Client: What surface does this antibody Fv cover? Its target is a DUF1653 domain-containing protein from Micrococcaceae.

Target: MTTTTLLDTPAVGARYRRHSTGRIWHVTRICDSGLIALTEDFYGCEARDYVSLTDFADAYEPAT

Starting design: VH: EVQLVESGGGLVQPGRSLRLSCTASGFTFSKYAMDWVRQAPGKGLEWVAEILSVSNIGHTEYAESVKGRFTISRDDSKSIVYLQMNSLRTEDTALYYCTRPPYDEEEKTYKTYFDVWGKGTTVTVSS VL: DIQMTQSPSSVSASVGDRVTITCRASQSILFMLNWYQQKPGKAPKLLIYKASTLQSGVPSRFSGSGSGTDFTLTISSLQPEDFASYFCQQGFWGPFTFGGGTKVEME

Backbone model:
């Protein structure tokens, strides 16, 4: 039996930390294409990202 | 010098089609998202559509008012973004601007504002 | 969709006046509010991004403030070249939404 790591679709509004910058991002939409849309929540920075679920799991981690 | 030049506007009857073009120069076009924003006569600005770069699989987004009728596309080899407008209605009458958000090459992300605008091309939908 | 409500829709003012324009979002956009100036027959020009950061080349008489849902653009001493329309825009919640605009006219 192979253990499968499930890639969960994040909830809109959930907060994540981007590995490359350590900054907080909000999930703003799950696009019809399957892309995860995020907007950076850091004063002095304002950015948008659009990533596949796989790339999302690689680039972002949950922020508690 | 970064420039965006729109073309293809004109006068058309309701139910007809037009294709707008926006030719870009002065930047690495294939890395940028591209947008269309319109302004009806005497009215405010309305975002219409966006197409992301190929690194985001060319993802497209549309305003609800145009979804299913308009199609945004790009040809990176020619540095052109298109807006195919089908089933045109009188309320689509507007000056159509091509615009783009800034791009962060290191993070491969887009800004939330538009820094470069064309001069626009006028579409008039009238009987 | 996020609604952006600007007020006033127009204002008559004289050179040297202080002009304040407000923008309200229907839900929080944090500080992700941008301001544009548009002169007749011209494309919009970015003035302010992130609520309060002036774009390069924008005179210091322009300032922005606010966060969450309520934002203001202030022109501290109106100049002849400032008679124009001004638009707010949010980009936090896709898709982008613009305010209805404020026309600043010579009295």
């Amino acid at each position: 039996m192979t253990t499968t790591t499930l890639l969960d679709t994040p909830a809109v509004g959930a907060r994540y930390r981007r590995h490359s910058t350590g900054r907080i991002w909000h999930v703003t939409r799950i696009c019809d294409s399957g892309l995860i849309a995020l907007t950076e929540d850091f004063y002095g920075c304002e950015a948008r990202d659009y990533v596949s679920l796989t790339d999302f799991a690689d680039a972002y981690e949950p922020a508690t | 010098e970064v420039q965006l030049v729109e073309s293809g506007g004109g006068l058309v009857q309701p139910g007809r089609s037009l294709r707008l073009s926006c030719t870009a120069s002065g930047f690495t076009f294939s890395k940028y998202a591209m947008d269309w924003v319109r302004q009806a006569p005497g009215k405010g600005l309305e975002w219409v559509a966006e197409i992301l770069s190929v690194s985001n699989i060319g993802h497209t987004e549309y305003a609800e008012s145009v979804k299913g009728r308009f199609t945004i596309s790009r040809d990176d080899s020619k540095s052109i973004v298109y807006l195919q407008m089908n089933s045109l209605r009188t309320e689509d009458t507007a000056l159509y601007y091509c615009t783009r958000p800034p791009y962060d090459e290191e993070e491969k992300t887009y800004k939330t504002y538009f820094d470069v605008w064309g001069k626009g091309t006028t579409v008039t939908v009238s009987s | 969709d996020i609604q952006m409500t600007q007020s006033p829709s127009s204002v008559s003012a004289s050179v040297g006046d202080r002009v304040t324009i407000t923008c309200r979002a229907s839900q929080s956009i944090l500080f992700m509010l941008n301001w544009y100036q548009q002169k007749p027959g011209k494309a919009p020009k970015l003035l302010i991004y992130k609520a309060s950061t002036l774009q390069s080349g924008v005179p210091s008489r322009f300032s922005g403030s606010g966060s969450g849902t309520d934002f203001t653009l202030t022109i501290s001493s109106l100049q002849p070249e400032d008679f124009a329309s001004y638009f707010c825009q949010q980009g936090f919640w896709g898709p982008f939404t613009f305010g209805g605009g404020t026309k600043v006219e010579m009295e």

Consultant: It covers several strands and their adjoining loops, where charged and aromatic side chains mix. All structures and outcomes here are computed, with no experiment behind them. HC and LC mark the binder's heavy and light chains, and residues without a chain label are the target's. Numbering is sequential along each chain.

Client: The first round pairs LC F92Y with LC G94A. LC F92 rests on H26 and T39, its backbone hydrogen-bonding to T39, while the LC G94 backbone bonds to R29. What happens?

Consultant: Predicted affinity holds about steady, so the starting design remains the current lead. Tyrosine adds a hydrogen bond to H26 and contact with T28, but alanine loses the R29 bond. Gain and loss may cancel.

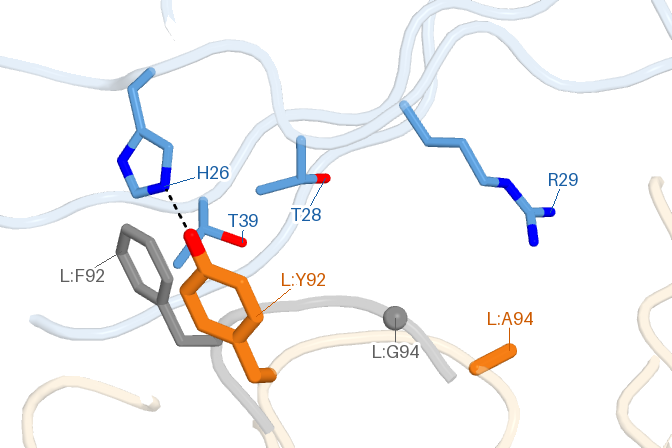
LC F92Y and LC G94A near H26, T28, R29 and T39, with old side chains gray, new ones orange and target residues blue. Here and below, any dashes link polar atoms that lie close in one sampled model; only those that persist from model to model count as bonds in the text.

Client: What about HC T109Y? The threonine nestles against W25, R48 and D49.

Consultant: Predicted affinity falls. No reliable binding arrangement emerges, so the new contacts are unknown. A tyrosine ring may be too bulky for this spot.

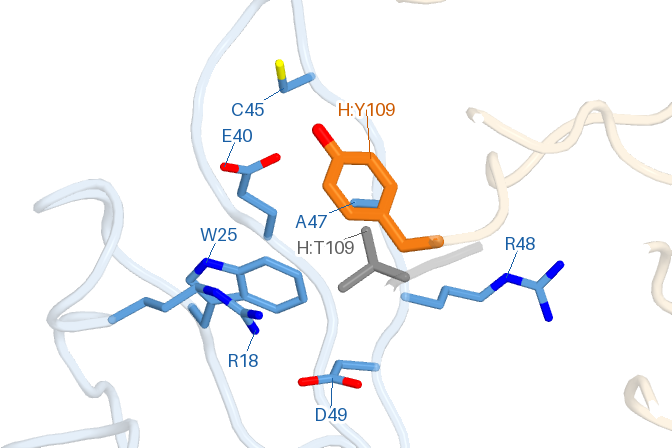
HC T109Y among target residues including W25, R48 and D49.

Client: Next come HC E107H, HC Y110D, HC T112V and LC F96Y. HC E107 salt-bridges R18 and contacts S20 and T21. HC Y110 pairs backbones with R48 and lies against Y50. HC T112 touches E46 and R48, and LC F96 also meets R48.

Consultant: The predicted effect is negative, and the binder's placement is uncertain. Removing the charge facing R18 and the ring facing Y50 could both hurt, but neither is tested alone.

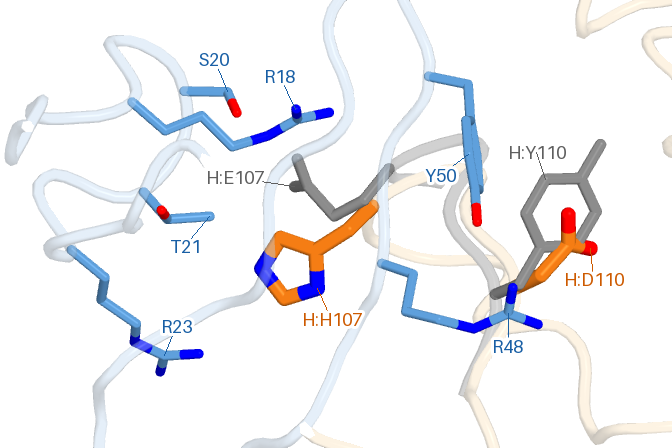
HC E107H and HC Y110D laid onto the earlier design's pose, near R18, S20, R48 and Y50.

Client: And LC F31H with LC G94N? The phenylalanine leans on F42 and Y43, and the glycine backbone bonds to R29.

Consultant: There is little change in predicted affinity. Histidine keeps Y43 and hydrogen-bonds to E46, while asparagine bonds to Y50. Their former F42 and R29 contacts go, as does the hold of LC F92 on T39, suggesting an even trade.

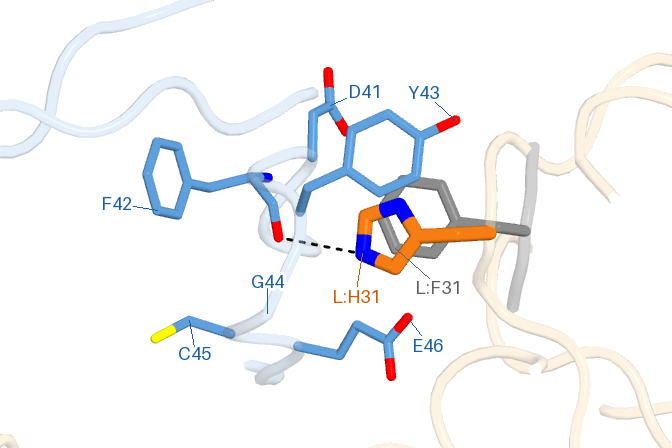
LC F31H beside F42, Y43 and E46.

Client: Suppose that same ring against F42 and Y43 gains a hydroxyl, through LC F31Y?

Consultant: The predicted effect is neutral. Tyrosine keeps the packing and hydrogen-bonds to the backbone of D41, F42 and Y43. Such bonds may only repay the cost of displacing water.

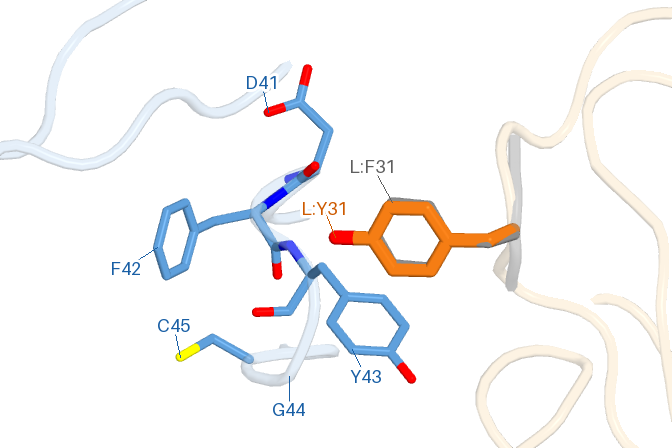
LC F31Y alongside D41, F42 and Y43.

Client: This round combines HC L52A, HC E107Q, HC Y110W and HC T112D. The leucine and tyrosine touch Y50, the glutamate pairs with R18, and the threonine meets E46 and R48.

Consultant: Predicted affinity falls, with no dependable picture of the contacts. Plausibly alanine gives up packing, glutamine forfeits the salt bridge, or aspartate repels E46. Their shares cannot be separated.

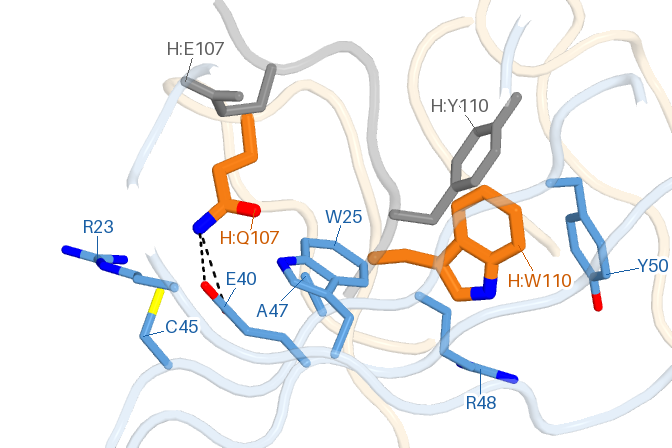
HC E107Q and HC Y110W with R23, W25, R48 and Y50.

Client: LC M32 lies against E46. How does LC M32R fare?

Consultant: It leaves predicted affinity about level. Arginine hydrogen-bonds to T39 and the backbone of E40 and C45, without forming a salt bridge to E46. LC F92 loses its T39 packing and LC G94 its R29 bond, perhaps offsetting the gains.

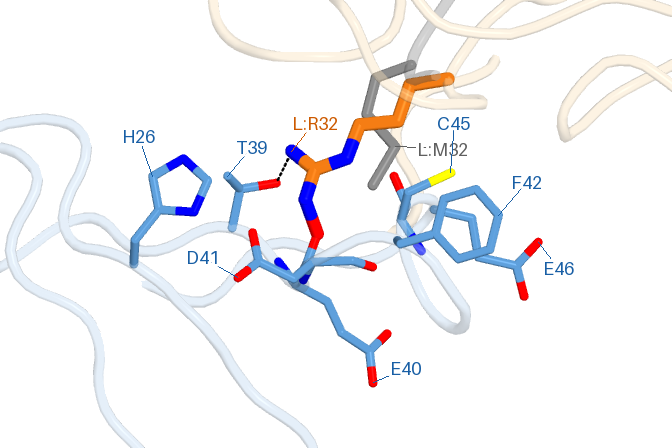
LC M32R amid T39, E40, C45 and E46.

Client: What of LC Y49L, a framework replacement where the tyrosine only grazes E46?

Consultant: Predicted affinity rises, and this becomes the current lead. Leucine also just brushes E46, so the contacts do not explain the gain. A smaller side chain might let neighboring loops settle better.

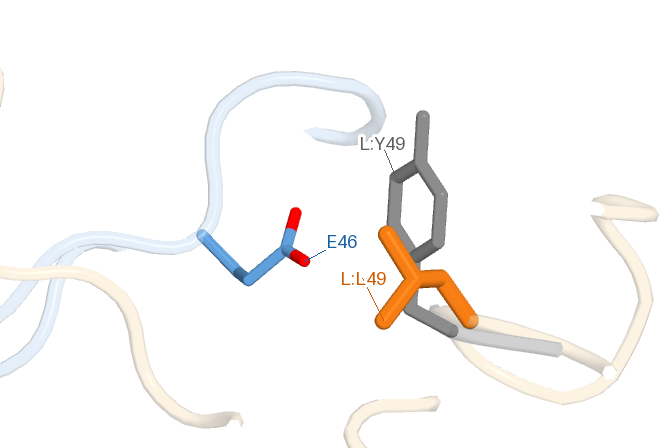
LC Y49L next to E46.

Client: On that background come HC L52D, HC T109S, HC Y110F and HC K111H. The leucine and tyrosine contact Y50, the threonine meets W25, R48 and D49, and the tyrosine and lysine backbones bond to R48.

Consultant: Together they have a negative predicted effect. Aspartate gains a salt bridge to R48, but serine makes only glancing contacts, phenylalanine pairs backbones with E46 instead, and histidine sits on C45. The loop appears to slip along the target strand, giving up its R48 bonds and Y50 packing.

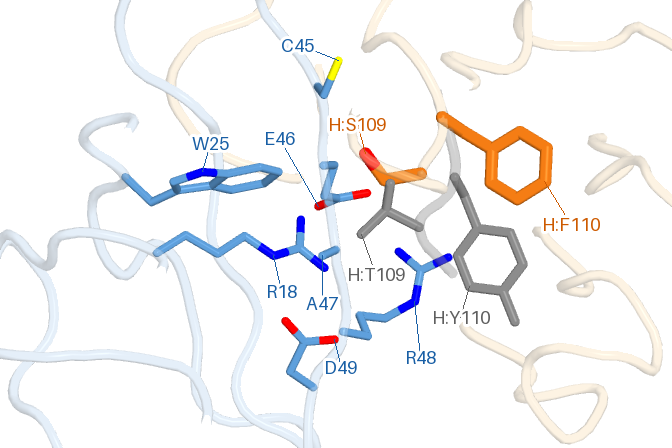
HC T109S and HC Y110F near W25, E46, R48 and D49.

Client: How about HC T109P, HC T112I, LC F92V and LC G94I? Both threonines touch R48 and nearby residues, the phenylalanine covers H26 and T39, and the glycine bonds to R29.

Consultant: Predicted affinity falls sharply, and the complex cannot be modelled with confidence. Proline or the branched replacements could distort the two contact loops, though no single culprit is identifiable.

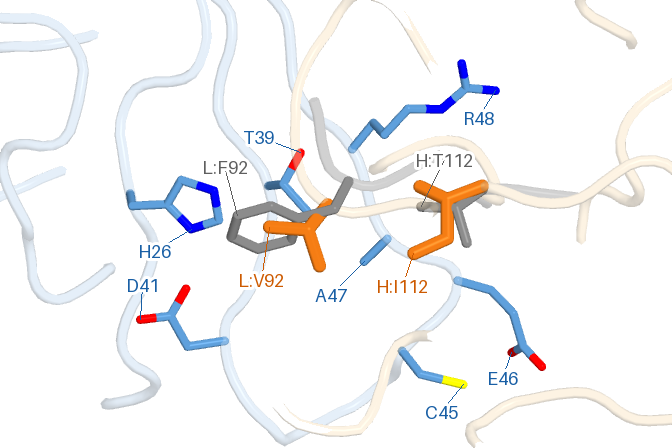
HC T112I and LC F92V with H26, T39, E46 and R48.

Client: HC K111 bonds to R48 through its backbone. What does HC K111V do?

Consultant: The predicted effect is negative. The backbone bond survives and the light chain even gains contacts with H26, so the contacts offer no clear cause. Lysine's positive charge may matter near E46, which it touches in the starting design.

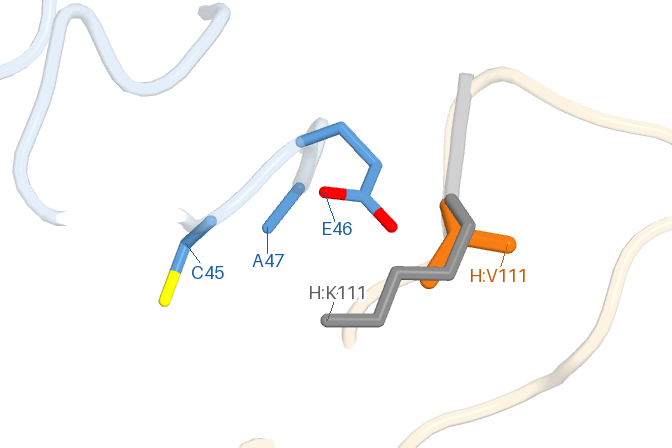
HC K111V beside C45, E46 and A47.

Client: Now take HC L52A, HC N56S, HC T109V and the reversion LC L49Y. HC L52 touches Y50, HC N56 bonds to the Y50 backbone, HC T109 meets W25, R48 and D49, and LC L49 skims E46.

Consultant: There is a large fall in predicted affinity, with no trustworthy structure to inspect. Undoing the helpful leucine probably contributes, and shortening two side chains around Y50 may add to the cost.

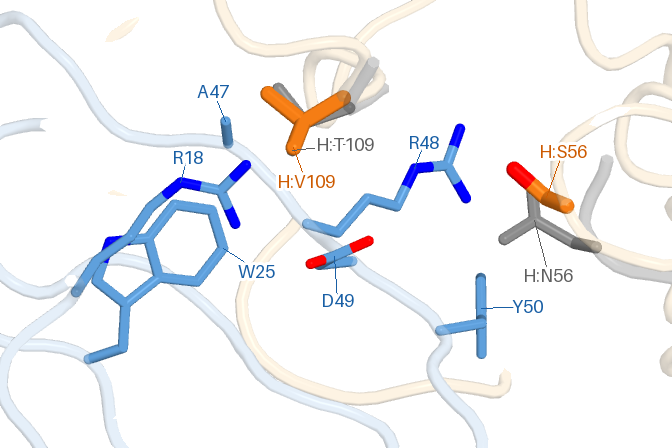
HC T109V and HC N56S near W25, R48, D49 and Y50.

Client: What follows from LC G91N with LC F92P? The glycine lightly contacts T39 and R48, while the phenylalanine rests on H26 and T39, with a backbone bond to T39.

Consultant: The predicted effect is positive, and both join the current lead. Asparagine has no lasting target contact and proline only brushes T28 and T39, but neighboring LC W93 now reaches H26. The pair may set a more suitable loop shape, since proline restricts the backbone.

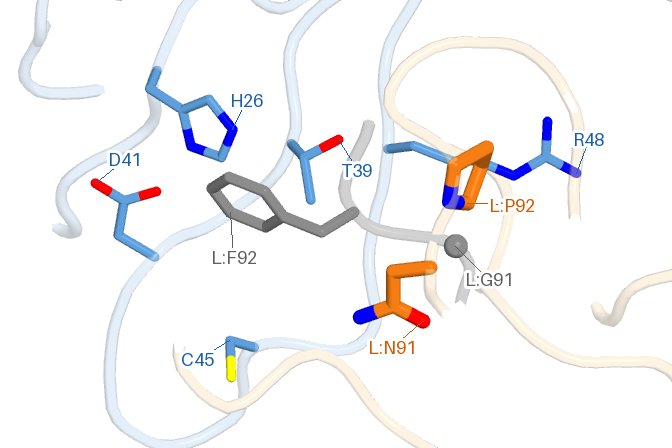
LC F92P and LC G91N with H26, T39 and R48.

Client: And HC S55E with LC L49Y? The serine makes no consistent target contact, while the leucine now sits against E46.

Consultant: Predicted affinity falls. Glutamate finds no steady partner, and tyrosine scarcely meets E46. That fits the earlier preference for leucine, although this round does not separate the two replacements.

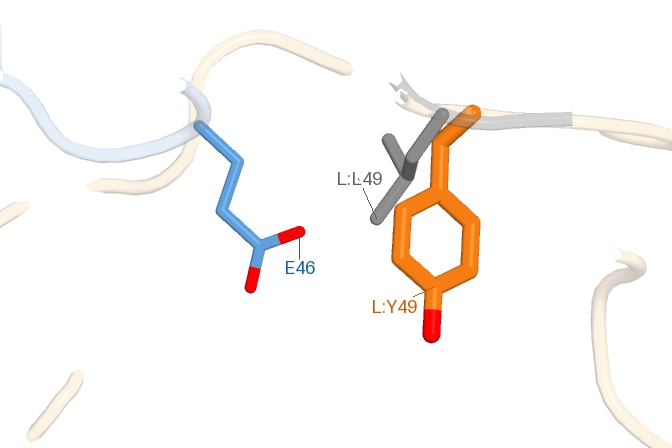
LC L49Y beside E46.

Client: Another round has HC S55E with HC G58I, LC L30G and LC M32S. Neither heavy-chain position steadily touches the target. LC L30 grazes D41, and LC M32 grazes T39, E40 and D41.

Consultant: Predicted affinity rises, so all four enter the current lead. Serine fits against G44 and C45 and hydrogen-bonds to the C45 backbone. Isoleucine skims S33, glycine stays clear, and HC V54 gains packing with L35 and Y50, though HC N56 loses its Y50 bond. A closer fit may explain the gain. The glutamate lies near the like-charged target D55, so it may merely be tolerated.

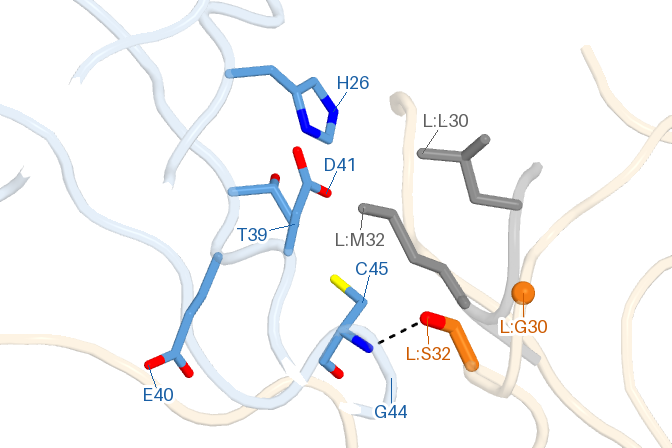
LC M32S and LC L30G near D41, G44 and C45.

Client: LC P92 now touches C45 and bonds to H26 through its backbone. What about LC P92Y?

Consultant: This replacement has a negative predicted effect. Tyrosine keeps both contacts and adds packing against H26, but HC K111 loses a salt bridge to E46 and HC T112 its packing with C45. Proline's compact, rigid ring may seat the wider interface better.

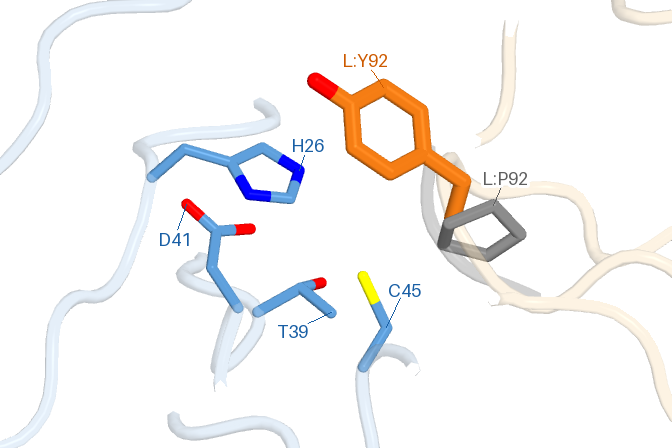
LC P92Y between H26 and C45.

Client: And LC P92Y together with LC G30L? The proline has those H26 and C45 contacts, while the glycine has no stable ones.

Consultant: Predicted affinity falls, and the current lead stands. Leucine finds no lasting contact. Tyrosine lies against H26 and C45 without the backbone bond, and HC T112 loses packing with C45 and E46. Losing proline again seems to disturb the heavy chain's fit.

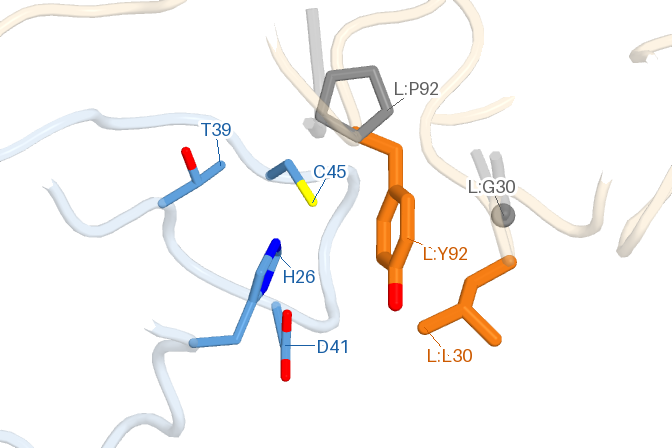
LC P92Y and LC G30L with H26, T39, D41 and C45.

Client: Which design is best overall?

Consultant: The one carrying HC S55E, HC G58I, LC L30G, LC M32S, LC Y49L, LC G91N and LC F92P. Its predicted affinity is far above the starting design's, with moderate confidence in the modelled interface.

Its sequence: VH: EVQLVESGGGLVQPGRSLRLSCTASGFTFSKYAMDWVRQAPGKGLEWVAEILSVENIIHTEYAESVKGRFTISRDDSKSIVYLQMNSLRTEDTALYYCTRPPYDEEEKTYKTYFDVWGKGTTVTVSS VL: DIQMTQSPSSVSASVGDRVTITCRASQSIGFSLNWYQQKPGKAPKLLILKASTLQSGVPSRFSGSGSGTDFTLTISSLQPEDFASYFCQQNPWGPFTFGGGTKVEME

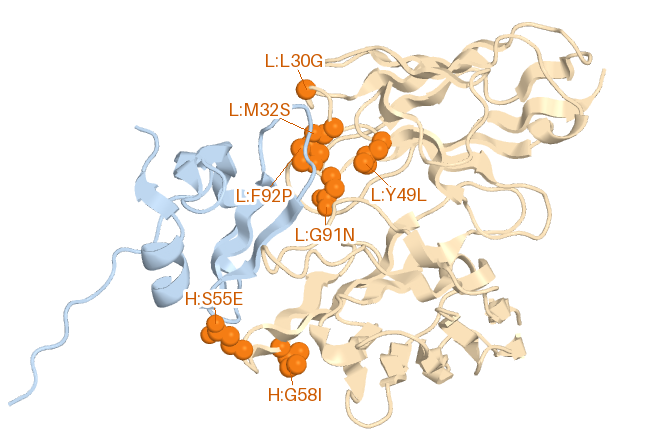
The whole final complex, with the target pale blue, the binder pale orange and side chains that differ from the start as orange spheres.

Client: So what does this target want from a binder?

Consultant: The predictions favor a heavy-chain loop that runs along E46 to Y50, held by backbone bonds from HC Y110, HC K111 and HC T112. Within it, single replacements support compact threonine over tyrosine at HC 109, and lysine over valine at HC 111, near E46.

Around that loop, the best model matches target arginines with acids: HC E50 with R48, HC E61 with R29 and HC E107 with R18. HC L52, HC V54 and HC H59 cover the hydrophobic patch at L35 and Y50, while LC W93 lays its ring on H26 and T28. None of these is tested alone.

In the light chain, the predictions favor leucine over tyrosine at LC 49 and proline over tyrosine at LC 92. A small polar residue at LC 32 looks suitable beside C45, though that evidence comes from a combined change. They argue against crowding the site by W25, removing the positive charge near E46, or rewriting several central loop residues at once. Extra hydrogen bonds at the rim do not by themselves raise predicted affinity.